Designing an antibody Fv against a DUF1508 domain-containing protein

An alanine in a short loop between two strands is the most distinctive residue of this site. Its side chain is only a methyl group, yet both chains of the starting antibody Fv reach it. The target is a DUF1508 domain-containing protein from Micrococcaceae, and the sequence used may be a single domain of it. All structures and binding outcomes described here come from computation, and none has been measured.

The target sequence is: MAGLFELFVDAQSQFRFRLLDDRGTVMAVSSGFDDKLTAVAGIDAVRECAGTGLVTDLSDPTPDADGTDLSDAPNDGLRHRS

The starting heavy (VH) and light (VL) sequences are: VH: QVQLQQPGTDLVKPGASVKLSCKASGYTLTSDAIHWVKQRPGQGLEWIGNINENKELQNQNEKFKNKATLTVDKSSSTAYMHLSSLTSEDSAVYYCAIIRKDFAYWGQGTTLTVSS VL: DIVMTQSQKFMSTSVGDRVSVTCKASQNVGDEVAWYQQKPGQSPKALIYSASTRFSGVPDRFTGSGSGTDFTLTISDVQSEDLTEYFCEQLLIAPYTFGGGTKLEIK

Residues are numbered sequentially along each chain, without a standard antibody scheme. The alanine is target A11. In the starting design, heavy H35 and light Y96 each lie against it and hydrogen bond to its backbone. Heavy N52 and K55 hydrogen bond to target S13, and heavy L57 covers target V9, S13 and F15. Along the strands, light E32 forms a salt bridge with target R16, light L92 meets target V29, and light I93 rests against target R18. Each design is compared with the baseline, meaning the best design up to that point.

The first design makes the substitution light Y96->Q in CDR-L3, which is predicted to be harmful. The tyrosine offers target A11 both a broad ring and a hydrogen bond. With glutamine, the complex cannot be modelled reliably, so there are no new contacts to inspect. Glutamine can still hydrogen bond, which suggests that a flexible polar group does not replace what the ring provides.

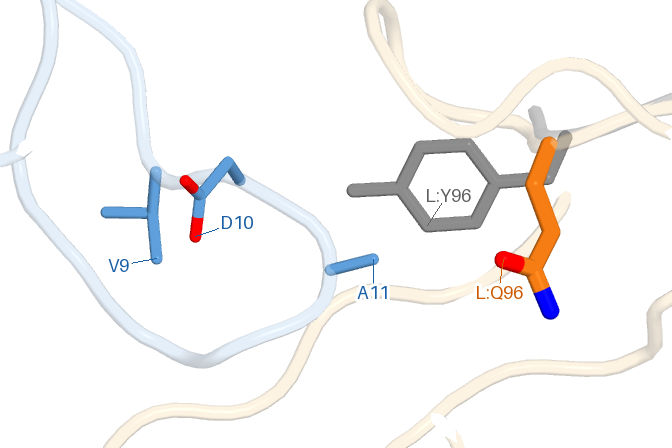
Light Y96->Q is laid onto the baseline pose near target V9, D10 and A11, with the old side chain in gray, the new one in orange and target residues in blue. In every panel, a dashed line is a polar contact in that particular model; the text goes by what most predictions agree on, which may be fewer bonds.

Heavy H35->Q, in CDR-H1, is predicted to be harmful, though with some doubt. The histidine touches target A11 and hydrogen bonds to its backbone, whereas the variant yields no dependable binding geometry. The compact imidazole may hold a polar atom in place more firmly than glutamine can. The baseline keeps its histidine.

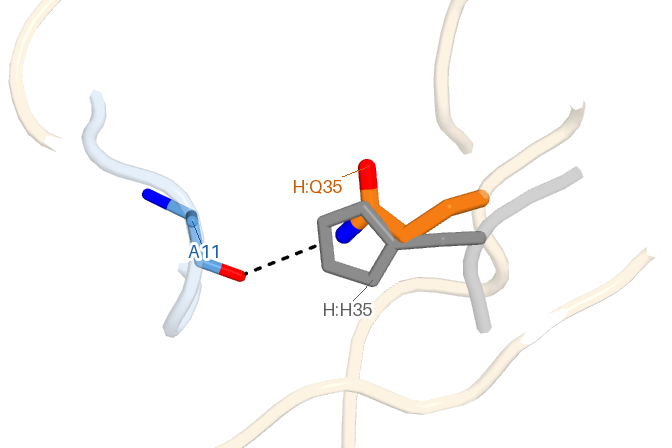
Heavy H35->Q is shown beside target A11.

Two positions earlier in that loop, heavy A33->Y is predicted to be harmful. The alanine only grazes target A11 and S13, and with tyrosine the placement of the Fv becomes uncertain. Slight contact need not mean ample empty space, and a plausible reading is that the ring crowds the target loop.

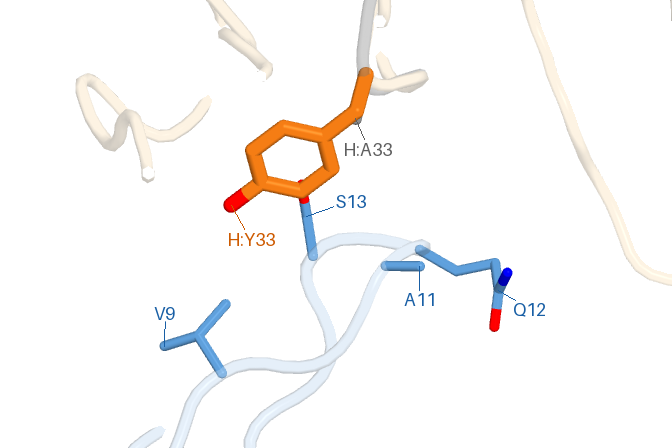
Heavy A33->Y is superimposed on the baseline pose near target V9, A11, Q12 and S13.

The next design carries light T53->N, in CDR-L2, and the substitution is predicted to be very helpful. Neither threonine nor asparagine makes a lasting contact with the target, and the differences appear elsewhere. Light Q27 gains a hydrogen bond to target R18, while light I93 loses its contact with that arginine. Light E32 now lies against target R16, and the backbone of light L91 hydrogen bonds to the backbone of target A11. These gains may account for the improvement, but the contacts do not reveal how position 53 brings them about. This design becomes the baseline.

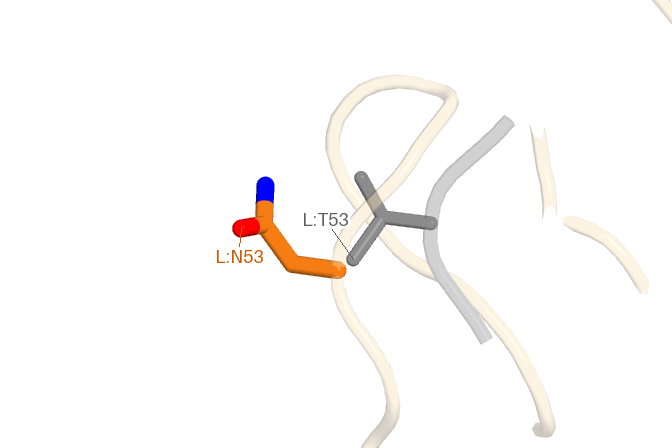
Light T53->N is shown, with no target residue close enough to be drawn.

In CDR-L3, light L91->E is predicted to be very harmful. The leucine sits against target A11 and shares the backbone hydrogen bond just described. The glutamate variant has no trustworthy modelled complex. Glutamate has the same backbone atoms, so the likely difficulty is its side chain: a carboxylate is costly to shield from water, and an alanine methyl offers no compensation.

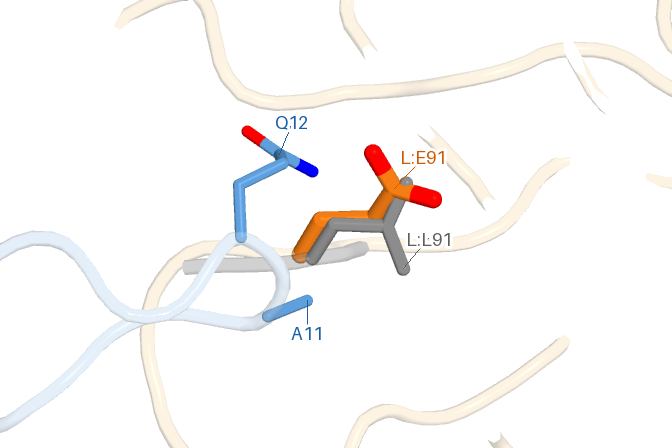
Light L91->E is overlaid on the baseline pose beside target A11 and Q12.

A strongly harmful effect is predicted for light G30->R, in CDR-L1. The glycine makes only glancing contact with target V29, and arginine leaves the Fv without a well-defined position on the target. Its length may be hard to accommodate, and its positive charge may be unwelcome on a surface that already carries target R16.

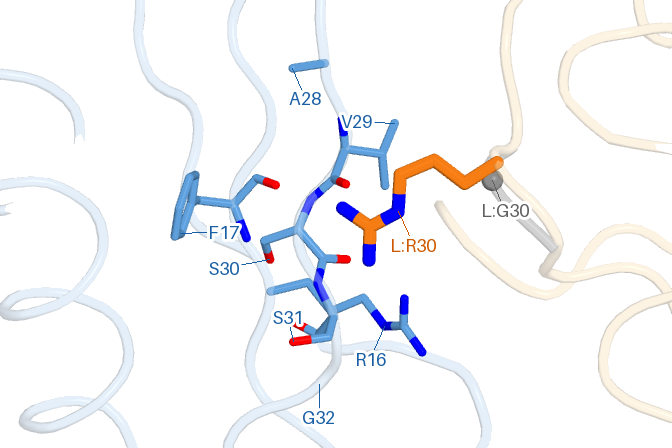
Light G30->R is laid onto the baseline pose among target R16, F17, A28, V29, S30, S31 and G32.

At the same position, light G30->V is predicted to be helpful. Valine turns the glancing encounter with target V29 into a proper nonpolar contact. Taken with the arginine result, this suggests that the position has room for a side chain, provided it is compact and hydrophobic like its partner. The valine joins light N53 in the baseline.

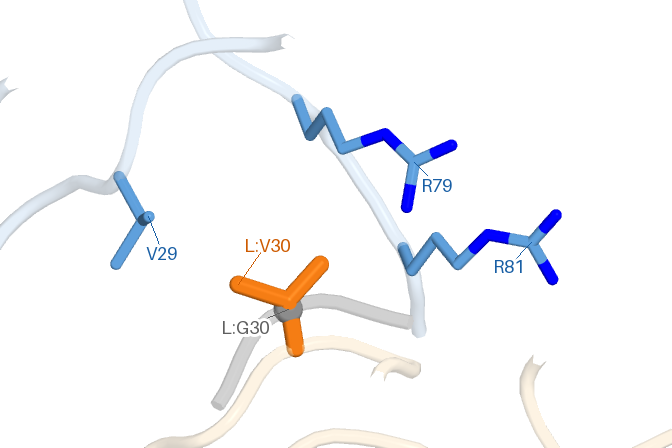
Light G30->V is shown with target V29, R79 and R81.

Heavy N52->H, in CDR-H2, is predicted to be harmful. The asparagine touches target S13 and hydrogen bonds to it. Histidine does both and also reaches target V9, but nearby heavy K55 loses a hydrogen bond that it makes in the baseline to the backbone of target D34. The larger side chain may shift the way CDR-H2 sits. An extra contact at the substituted position does not guarantee a better interface.

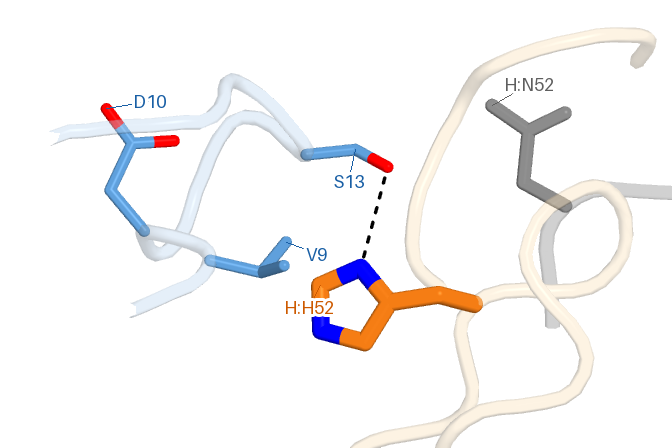
Heavy N52->H is shown with target V9, D10 and S13.

The substitution light D31->T is predicted to be harmless, with no clear change either way. Neither residue holds a consistent contact with the target from this CDR-L1 position, so the negative charge appears dispensable. The baseline retains the aspartate.

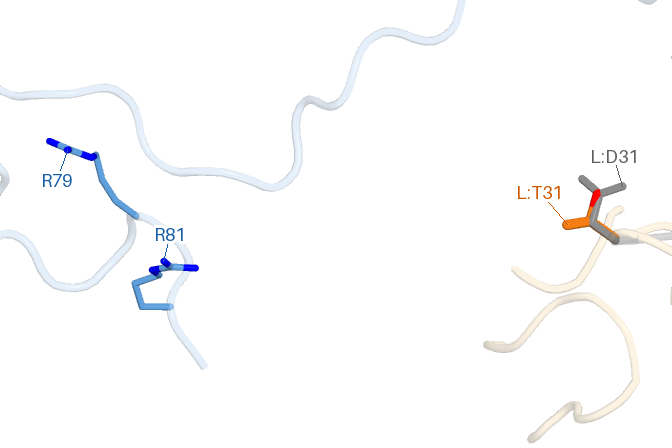
Light D31->T is shown near target R79 and R81.

Returning to CDR-L3, light Y96->S is predicted to be harmful. In the current baseline, the tyrosine lies against target D10 and A11 and hydrogen bonds to the backbone of target V9, D10 and A11. Serine merely brushes target A11. The heavy chain contacts also change: H35 lets go of target A11, and N52 loses its hydrogen bond to target S13. Heavy N50 gains a hydrogen bond to the target A11 backbone, and heavy K55 gains contact and a salt bridge with target D34, but these do not make up the loss. The ring seems to help seat the target loop against both chains.

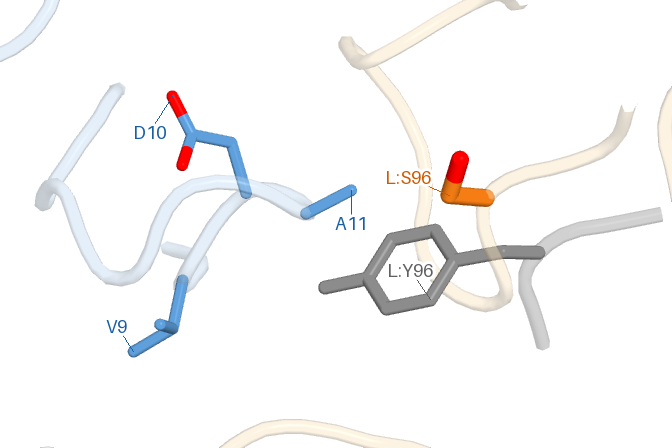
Light Y96->S is shown with target V9, D10 and A11.

With light Y96->N, the substitution is predicted to be very harmful. No reliable complex emerges to replace the tyrosine's contacts with target V9, D10 and A11. Asparagine, like glutamine and serine, can hydrogen bond but lacks a broad nonpolar face, which may be their shared shortcoming.

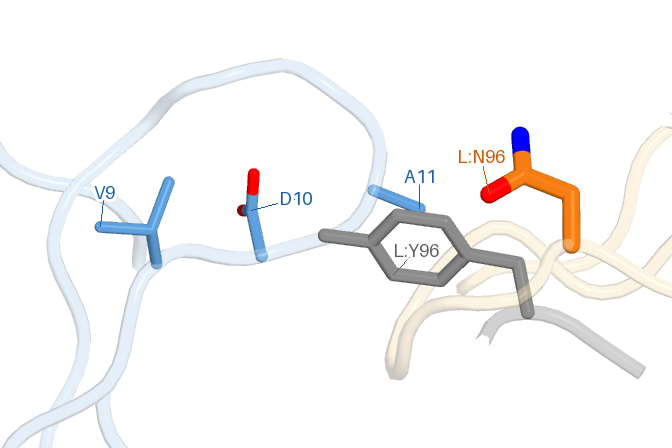
Light Y96->N is shown with target V9, D10 and A11.

Light Y96->F is predicted to be helpful. Phenylalanine keeps the contact with target D10 and A11 while giving up the hydrogen bonds to the target backbone. Because the two residues differ only by a hydroxyl, this comparison separates the ring from the polar group. Together with the polar replacements, it implies that the ring is what matters. The hydroxyl may cost more to bury than its hydrogen bonds return. Light F96 is carried into the baseline.

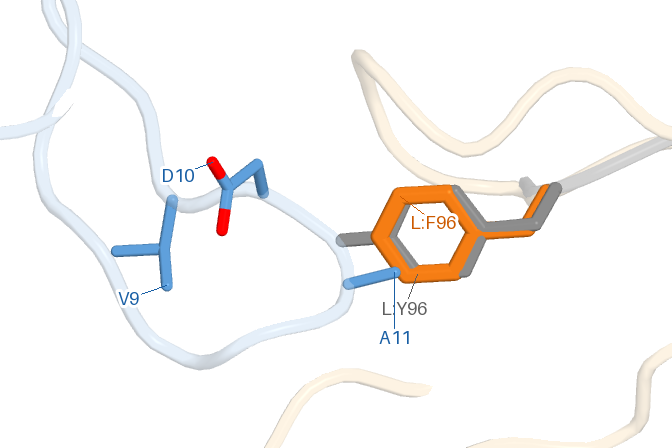
Light Y96->F is shown with target V9, D10 and A11.

Shortening another CDR-L3 residue, light I93->V, is predicted to be harmless. The isoleucine now rests against target F8, and valine does the same. Both are branched and hydrophobic, and the extra carbon of isoleucine seems to add little. With no gain, the baseline is unchanged.

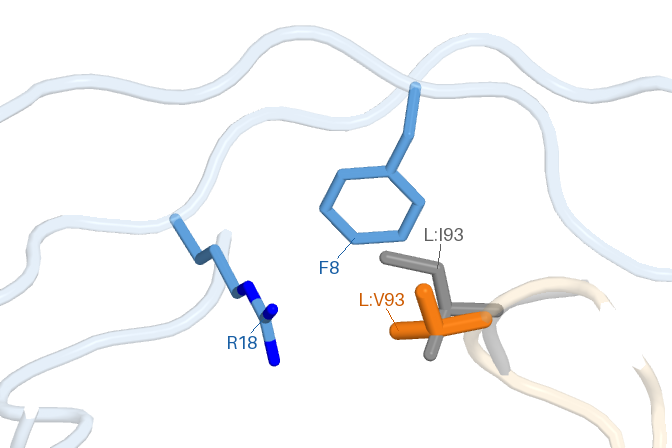
Light I93->V is shown with target F8 and R18.

The prediction for light N28->A, in CDR-L1, is likewise that it is harmless. Asparagine and alanine both touch target V26, suggesting that this contact does not depend on the amide. The asparagine stays.

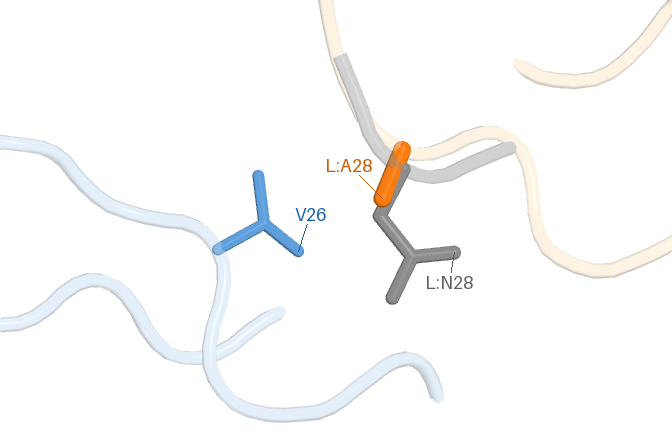
Light N28->A is shown beside target V26.

Heavy N52->E is predicted to be harmful. Glutamate still touches target S13 but no longer hydrogen bonds to it, and heavy K55 again loses its bond to the backbone of target D34. That second loss is shared with the histidine variant. The common thread may be size, with the short asparagine reaching target S13 while leaving its neighbor well placed.

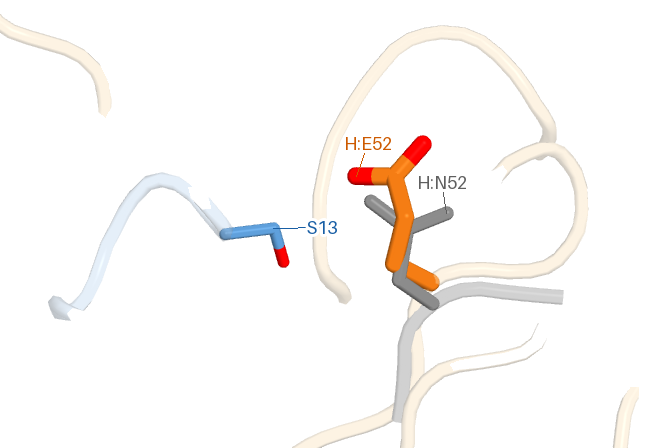
Heavy N52->E is shown beside target S13.

In CDR-H1, heavy A33->L is predicted to be very harmful. Where alanine only skims the target loop, leucine presses against target S13 and gains a hydrogen bond to it through its own backbone. Heavy L57 also picks up contact with target V9. However, heavy N52 loses both its contact and its hydrogen bond with target S13, and heavy K55 loses its bond to that residue's backbone. Leucine appears to take the serine away from CDR-H2, in keeping with the crowding inferred for tyrosine.

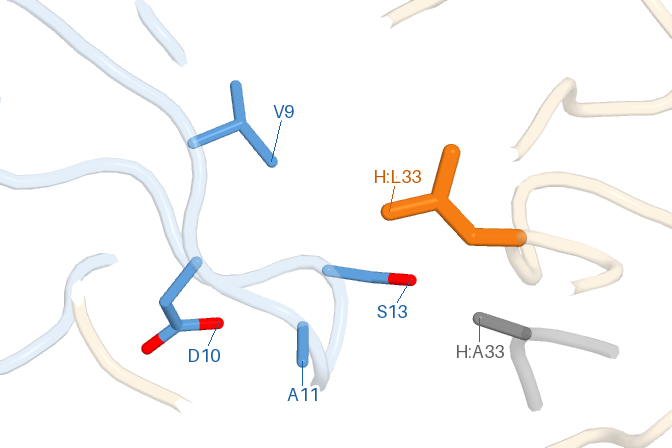
Heavy A33->L is shown with target V9, D10, A11 and S13.

Exchanging a charge for a hydrocarbon, light E32->L is predicted to be harmless. The CDR-L1 glutamate lies against target R16 and forms a salt bridge with it. Leucine gives up the bridge but keeps the contact and also touches target D10. Meanwhile, heavy K101 in CDR-H3 no longer sits close to the like charge of target R16. The added contact and reduced repulsion may offset the lost ion pair. The glutamate remains in the baseline.

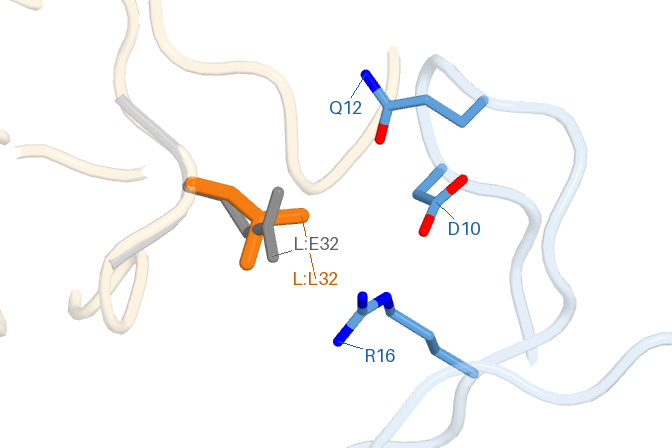
Light E32->L is shown with target D10, Q12 and R16.

Heavy A33->V is predicted to be harmless. Valine makes fuller contact than alanine, meeting target Q12 and S13, yet this brings no clear benefit. Set beside leucine and tyrosine, it suggests that the space tolerates a short branched side chain but nothing that extends farther. The baseline keeps its alanine.

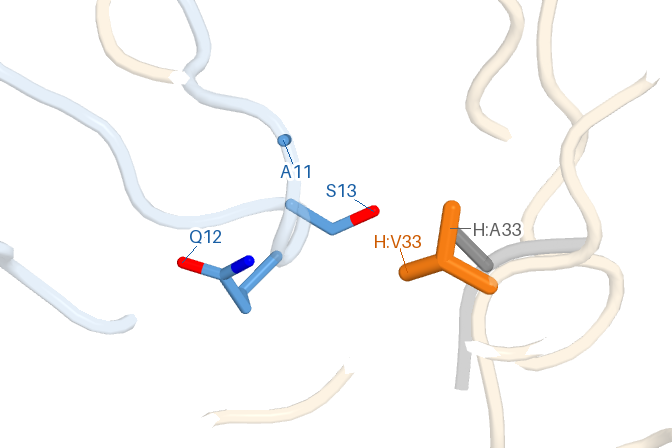
Heavy A33->V is shown with target A11, Q12 and S13.

The best design overall combines light T53->N, light G30->V and light Y96->F, with the heavy chain unchanged. It is predicted to bind far better than the starting design, and its interface is modelled with confidence.

Its sequences are: VH: QVQLQQPGTDLVKPGASVKLSCKASGYTLTSDAIHWVKQRPGQGLEWIGNINENKELQNQNEKFKNKATLTVDKSSSTAYMHLSSLTSEDSAVYYCAIIRKDFAYWGQGTTLTVSS VL: DIVMTQSQKFMSTSVGDRVSVTCKASQNVVDEVAWYQQKPGQSPKALIYSASNRFSGVPDRFTGSGSGTDFTLTISDVQSEDLTEYFCEQLLIAPFTFGGGTKLEIK

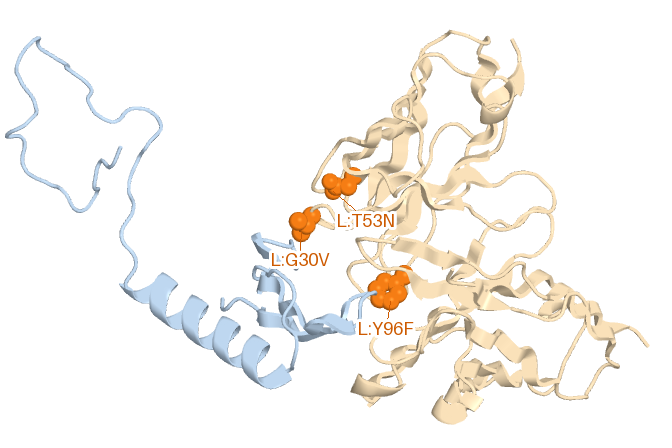
The whole final complex is shown with the target in pale blue, the binder in pale orange and the side chains that differ from the start as orange spheres.

Against this target, the predictions favor a close, largely nonpolar fit around target A11. That means an aromatic ring at light 96, preferably phenylalanine, leucine at light 91, and probably histidine at heavy 35 to hydrogen bond to the loop's backbone. At target S13 they favor the short asparagine at heavy 52, with heavy K55 free to reach the backbone of target S13 and D34, and nothing larger than valine at heavy 33. Along the strands they favor a compact hydrophobic side chain at light 30 against target V29, and accept isoleucine or valine at light 93 against target F8. Light 32 can meet target R16 with glutamate or leucine, and light 28 and 31 tolerate the small replacements tried. Asparagine is favored at light 53, although it makes no steady contact. The predictions disfavor nonaromatic polar residues at light 96, glutamate at light 91, arginine at light 30, and added bulk at heavy 33 or 52.